The binder, a nanobody, covers a patch on a Dabb family protein from Eubacteriales where a helix with small nonpolar side chains lies beside a proline-bearing loop, with charged residues around them. Every structure and every change in binding described here comes from computer modelling, and none has been measured.

Target sequence: MVRHIVLWSLEGNLTKQEKKETAGKIKELLEPIKEKVPGAVKVEVIINELDSSNRDVALISEFTDTEALAAYQVHPDHLAAKEYIGSVAGNRACLDYEY

Starting nanobody: EVQLVESGGGVVQPGGSLRLSCAASGFTYSMGFMFWYRQAAGIERELIASISSRGFTEYVDSVKGRFTISRDNSENTMYLQMNSLRAEDTGLYYCAKLELVPGRPGGGGQGVVLVWGQGTLVTVSS

Folding the sequences together gives this model.
């Protein structure tokens, strides 16, 4: 099993409502990919609601193995989502681990 | 050095069937994760089916129920059985293989790329 965790900050002078809407679009683009990649077990986007967080959006995802994670990363819907995310987000951190 | 060779394309009537093959060679460890893409004239390549090294499959909605991806690891070959073909299925069909490549020295991380075949043409017309 492989867990893939990504954190972002949303860029620009966005209001709290605009951040929520932008993060919601990221969620809509990423979560359906779970059903399109063999070996994708969980694809969940978390939208920050608390002032204690230093990031605005998280991806919490799980795959059966590293091959499935790689297949997710090259999937056309993921590539399209990455282009959108790159236009609205930065300060990216990523942690991958096997369990 | 990984090579993918598609075959089985041709002309078929609407409602007909074709079976495409993709022979893979030159890989070091395994055939791995494999894909079928198609490209109609004037349109970008579209992923239509995928199969994991363990045989799990996914399809786009437009081919689900009509196309079946399969693999034979002993022959290093992937297949696409296409049934109930329609005019909109006309196009150039490519197989693709997932490859893991070494990351940058000192930078860490493993790269992921697709290796492509040259394509086989499928024409659905009466």

Residues are numbered sequentially along each chain, not by an antibody scheme. At the start, the binder's F33 in CDR1 rests on target P38, E67 and A71. In CDR2, S53 hydrogen-bonds to target E67, and E58 lies along target K36, V37 and P38. CDR3 residues L98, V112 and L114 together cover target A70, A71 and V74, while framework L47 meets target H75 and P76. Each mutant is made from, and compared with, the working design, meaning the best one so far.

## Mutant 1: L98F

Does L98F in CDR3 make a better or a worse binder? A far worse one, by prediction. L98 sits against target A70, A71 and V74, whereas the phenylalanine mutant cannot be placed reliably on the target. The ring may be too bulky to fit against this helix.

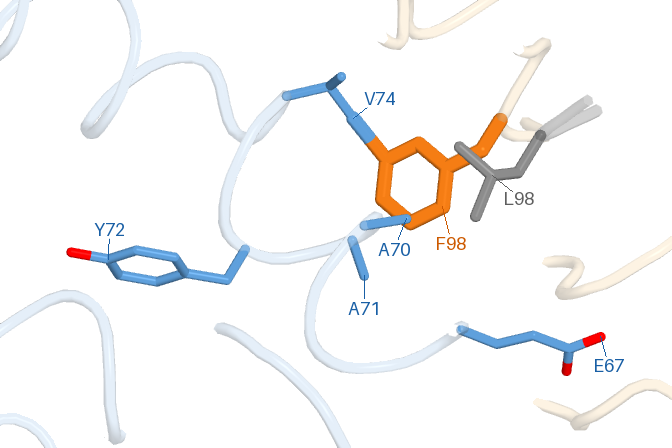
L98F beside target E67, A70, A71, Y72 and V74, with the old side chain gray, the new one orange and target residues blue. Each close-up shows one of several predicted models, with close polar atoms joined by dashes; the text follows the consensus of the predictions, so the two can differ.

## Mutant 2: F33R

Is F33R in CDR1 expected to keep, gain or lose binding? It is likely to lose a great deal. F33 lies against target P38, E67 and A71, and its backbone hydrogen-bonds to E67. Arginine might seem a good partner for that glutamate, but no dependable complex emerges, perhaps because a flexible, charged chain cannot replace a flat nonpolar face.

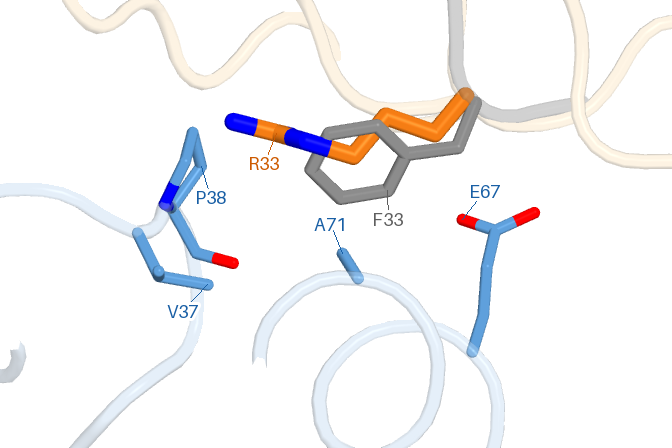
F33R laid onto the working design's pose, near target V37, P38, E67 and A71.

## Mutant 3: F33L

Does F33L strengthen the binder's hold? No, predicted binding gets much weaker. Leucine keeps the position nonpolar, yet the binder's placement becomes uncertain. Covering target P38, E67 and A71 seems to take the ring's size and shape as well as its hydrophobicity.

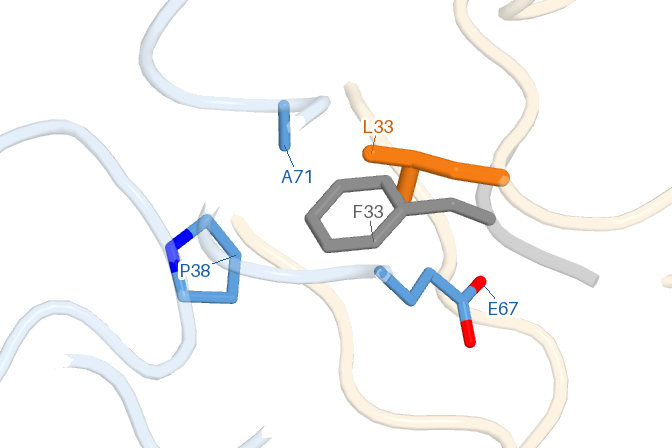
F33L with target P38, E67 and A71.

## Mutant 4: F33N

In which direction does F33N push binding? Steeply downward in the model. Small, polar asparagine probably offers little to target P38 and A71, where the ring rests, and there is no trustworthy bound structure to inspect. The starting nanobody remains the working design.

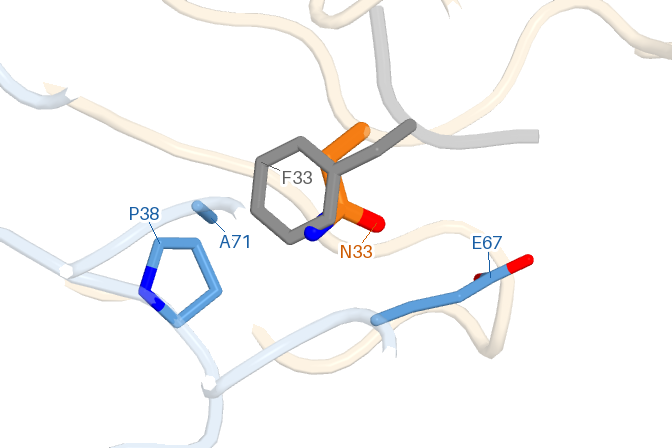
F33N next to target P38, E67 and A71.

## Mutant 5: G107Y

After G107Y in CDR3, how does the binder compare with the working design? It is predicted to bind better. Glycine has no lasting contact with the target, while tyrosine leans on target R92 and hydrogen-bonds to it through the binder's backbone. The gain could come from these contacts or from a loop made less flexible by the loss of a glycine. G107Y is carried forward.

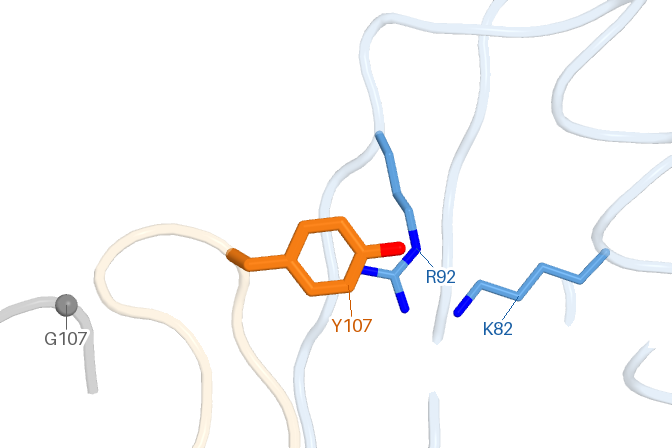
G107Y near target K82 and R92, with the earlier binder laid onto the new pose.

## Mutant 6: E58N

Is the binder better or worse with E58N in CDR2? Better, the model predicts. Glutamate lies against target K36, V37 and P38. Asparagine keeps the K36 and P38 contacts and adds a hydrogen bond to the backbone of target E35. Its amide can donate to a backbone carbonyl, as a charged glutamate cannot, which plausibly explains the gain. Binder Y107 stops leaning on target R92, but E58N joins the working design.

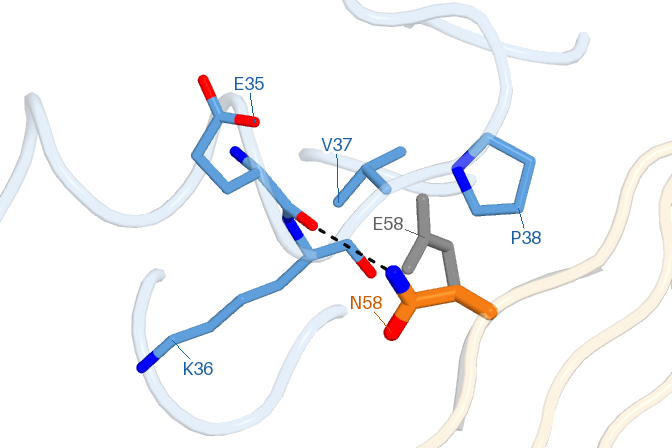
E58N alongside target E35, K36, V37 and P38.

## Mutant 7: F56D

Should the CDR2 mutant F56D keep, gain or lose binding? It is expected to gain. Both phenylalanine and aspartate only graze target P38, so the contacts do not explain the improvement. The working design now carries F56D/E58N/G107Y.

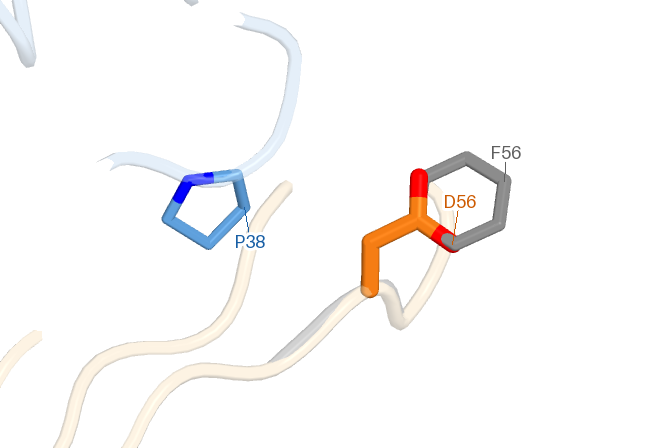
F56D near target P38.

## Mutant 8: Y107R

Does Y107R tighten the grip on the target? No, computed binding stays roughly where it was. The backbone hydrogen bond to target R92 disappears, and arginine finds no regular partner, which suggests that the bond contributes little. The working design keeps Y107.

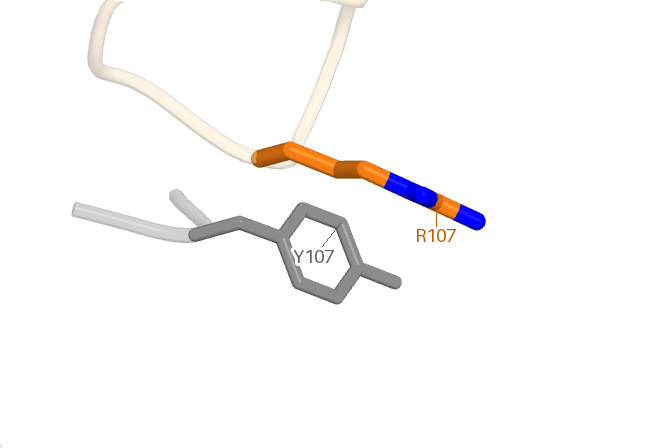
Y107R, with no target residue close enough to be drawn.

## Mutant 9: L98Y

Which way does L98Y move binding? Sharply downward, by prediction. Leucine's fit against target A70, A71 and V74 gives way to a complex the model cannot settle on. As with phenylalanine, an aromatic ring appears too large here, so L98 stays.

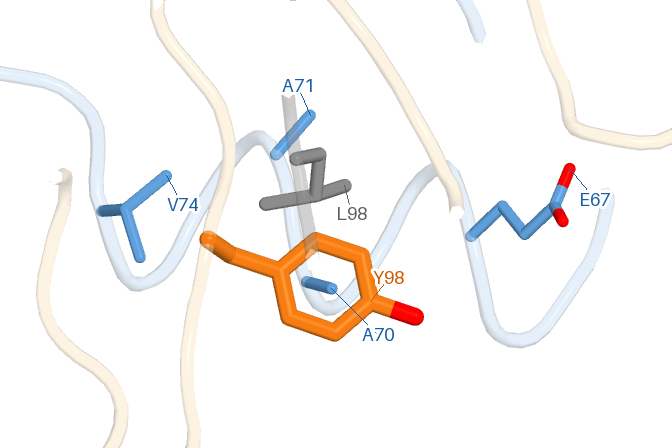
L98Y with target E67, A70, A71 and V74.

## Mutant 10: R54F

With R54F in CDR2, how does the binder measure up to the working design? Its modelled binding is far worse. R54 forms a salt bridge with target D65, which phenylalanine merely brushes. Backbone hydrogen bonds also vanish from binder F33 and S53 to target E67, and from binder Y107 to target R92. A nonpolar ring at this acidic spot may unsettle the wider interface, and R54 is retained.

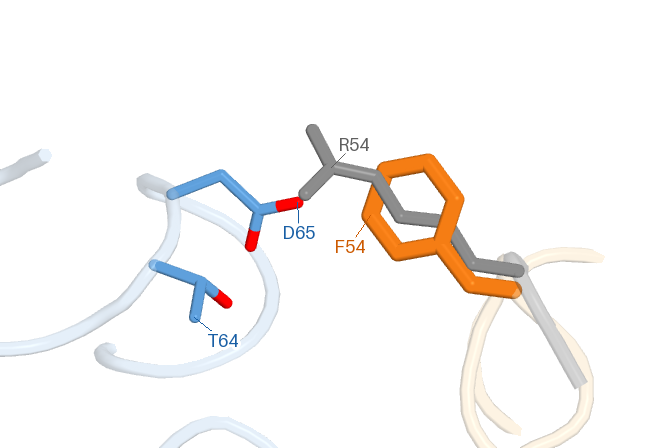
R54F beside target T64 and D65.

## Mutant 11: L98F in a new background

Does L98F make a better or a worse binder now that F56D/E58N/G107Y is in place? Again a far worse one in the model. Where leucine meets target A70, A71 and V74, the ring meets E67 and A70. Binder F35 now contacts target A71 and V74, and binder Y37 reaches target P76. The interface seems to shift around the larger residue without making up the loss, and the mutation is set aside.

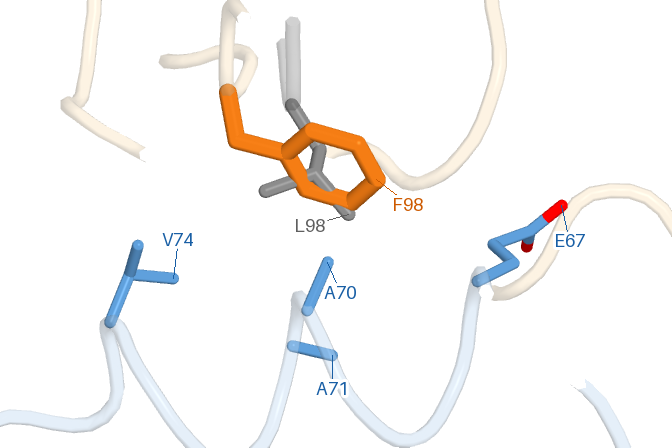
L98F among target E67, A70, A71 and V74.

## Mutant 12: T57W

Is binding likely to be kept, gained or lost with T57W in CDR2? It is predicted to be kept at about the same level. Tryptophan, like threonine, hardly reaches target P38. The salt bridge from binder R54 to target D65 and the backbone bond from binder Y107 to target R92 both drop out, hinting that neither is essential. T57 stays.

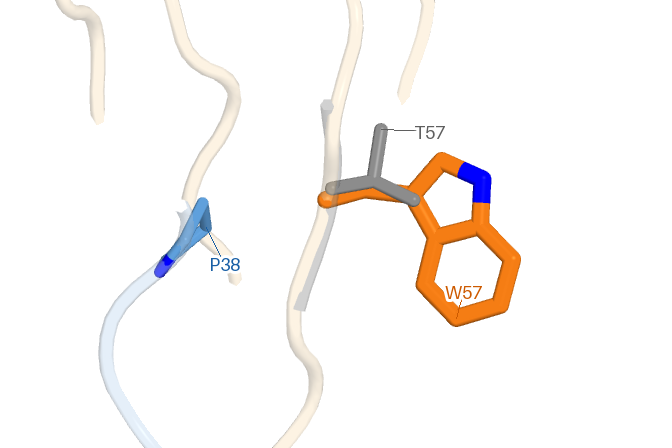
T57W near target P38.

## Mutant 13: Y107A

Does Y107A strengthen binding? No, the prediction hardly moves. Alanine lacks tyrosine's backbone bond to target R92 and makes no consistent target contact. Since tyrosine, arginine and alanine fare alike, the earlier gain may owe more to replacing glycine than to any particular side chain. Y107 remains in the working design.

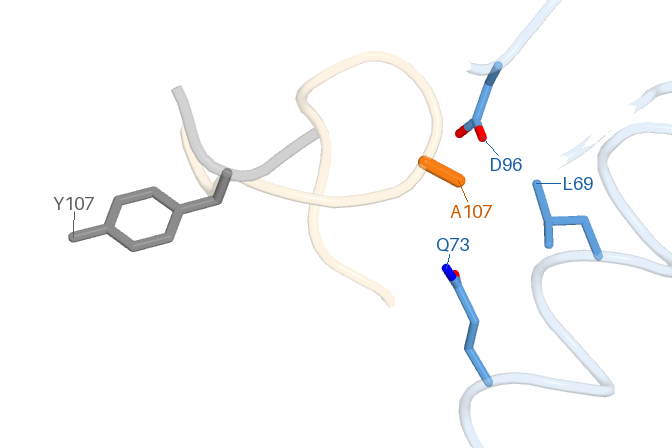
Y107A with target L69, Q73 and D96, the earlier binder laid onto the new pose.

## Mutant 14: F33R in a new background

In which direction does F33R push binding alongside F56D/E58N/G107Y? Far downward, the model predicts. Without the ring on target P38, E67 and A71, the binder again has no well-defined position. The gains elsewhere apparently cannot stand in for F33, which is kept.

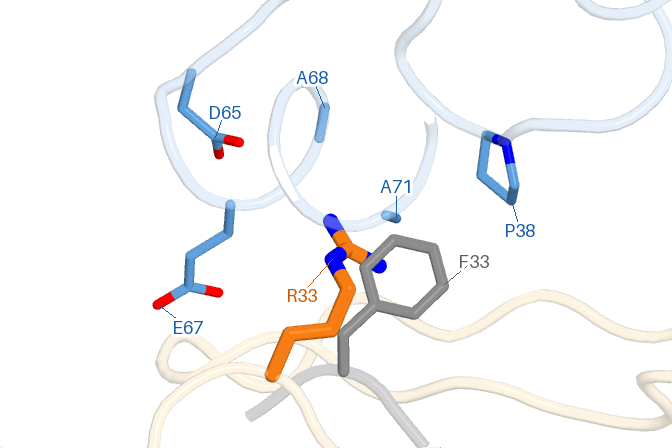
F33R with target P38, D65, E67, A68 and A71.

## Mutant 15: L114W

Following L114W in CDR3, how does the binder compare with the working design? It is expected to bind far worse. L114 rests on target V74, and the tryptophan mutant yields no convincing bound arrangement. Binder L98 and V112 share that valine, so a large ring probably crowds the cluster. L114 stays.

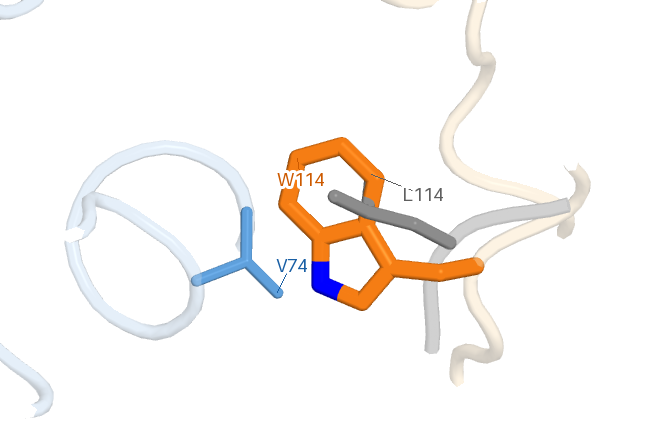
L114W laid onto the working design's pose, beside target V74.

## Mutant 16: R54H

Does R54H give a better or a worse binder? Neither, as predicted binding stays comparable. Histidine trades the salt bridge with target D65 for a hydrogen bond to the same residue. Set beside R54F, this suggests that a polar side chain matters more here than a full positive charge. The working design keeps R54.

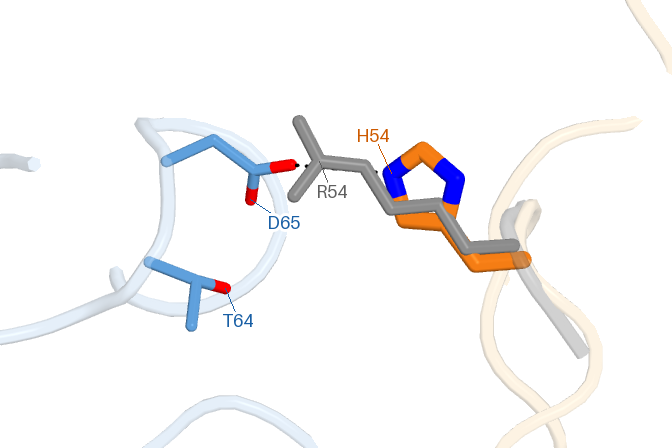
R54H next to target T64 and D65.

## Which design comes out ahead?

The best design is F56D/E58N/G107Y. It is predicted to bind far better than the starting nanobody, and its interface is modelled with confidence.

Final sequence: EVQLVESGGGVVQPGGSLRLSCAASGFTYSMGFMFWYRQAAGIERELIASISSRGDTNYVDSVKGRFTISRDNSENTMYLQMNSLRAEDTGLYYCAKLELVPGRPGYGGQGVVLVWGQGTLVTVSS

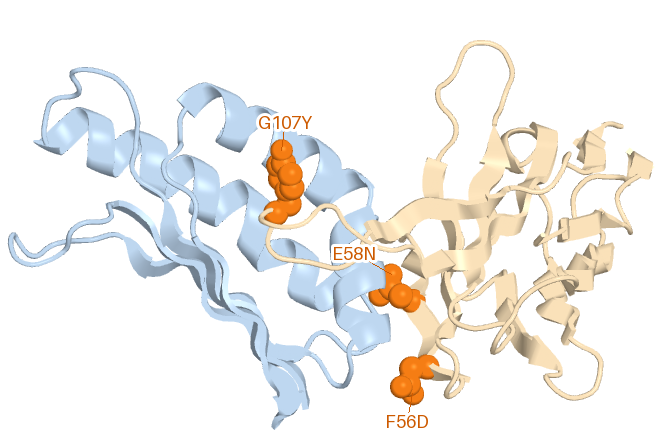
The whole final complex, with the target pale blue, the binder pale orange and the side chains of F56D/E58N/G107Y as orange spheres.

## What does this target want from a binder?

The predictions favor a closely fitted nonpolar core: phenylalanine at binder position 33, over target P38, E67 and A71, and leucines at 98 and 114, against the target helix bearing A70, A71 and V74. Binder L47 and V112 extend the nonpolar contact and S53 hydrogen-bonds to target E67, though no mutant tests these positions.

Around that core, the model prefers polar residues in CDR2. Asparagine at 58 reaches the backbone of target E35, and arginine or histidine at 54 pairs with target D65. Aspartate does better than phenylalanine at 56, for reasons the contacts leave open. At binder position 107, tyrosine improves on glycine, and arginine or alanine serves about as well as tyrosine. Position 57 accepts either threonine or tryptophan.

The predictions argue against replacing the binder's F33 with leucine, asparagine or arginine, against swapping L98 or L114 for an aromatic residue, and against facing target D65 with phenylalanine at 54.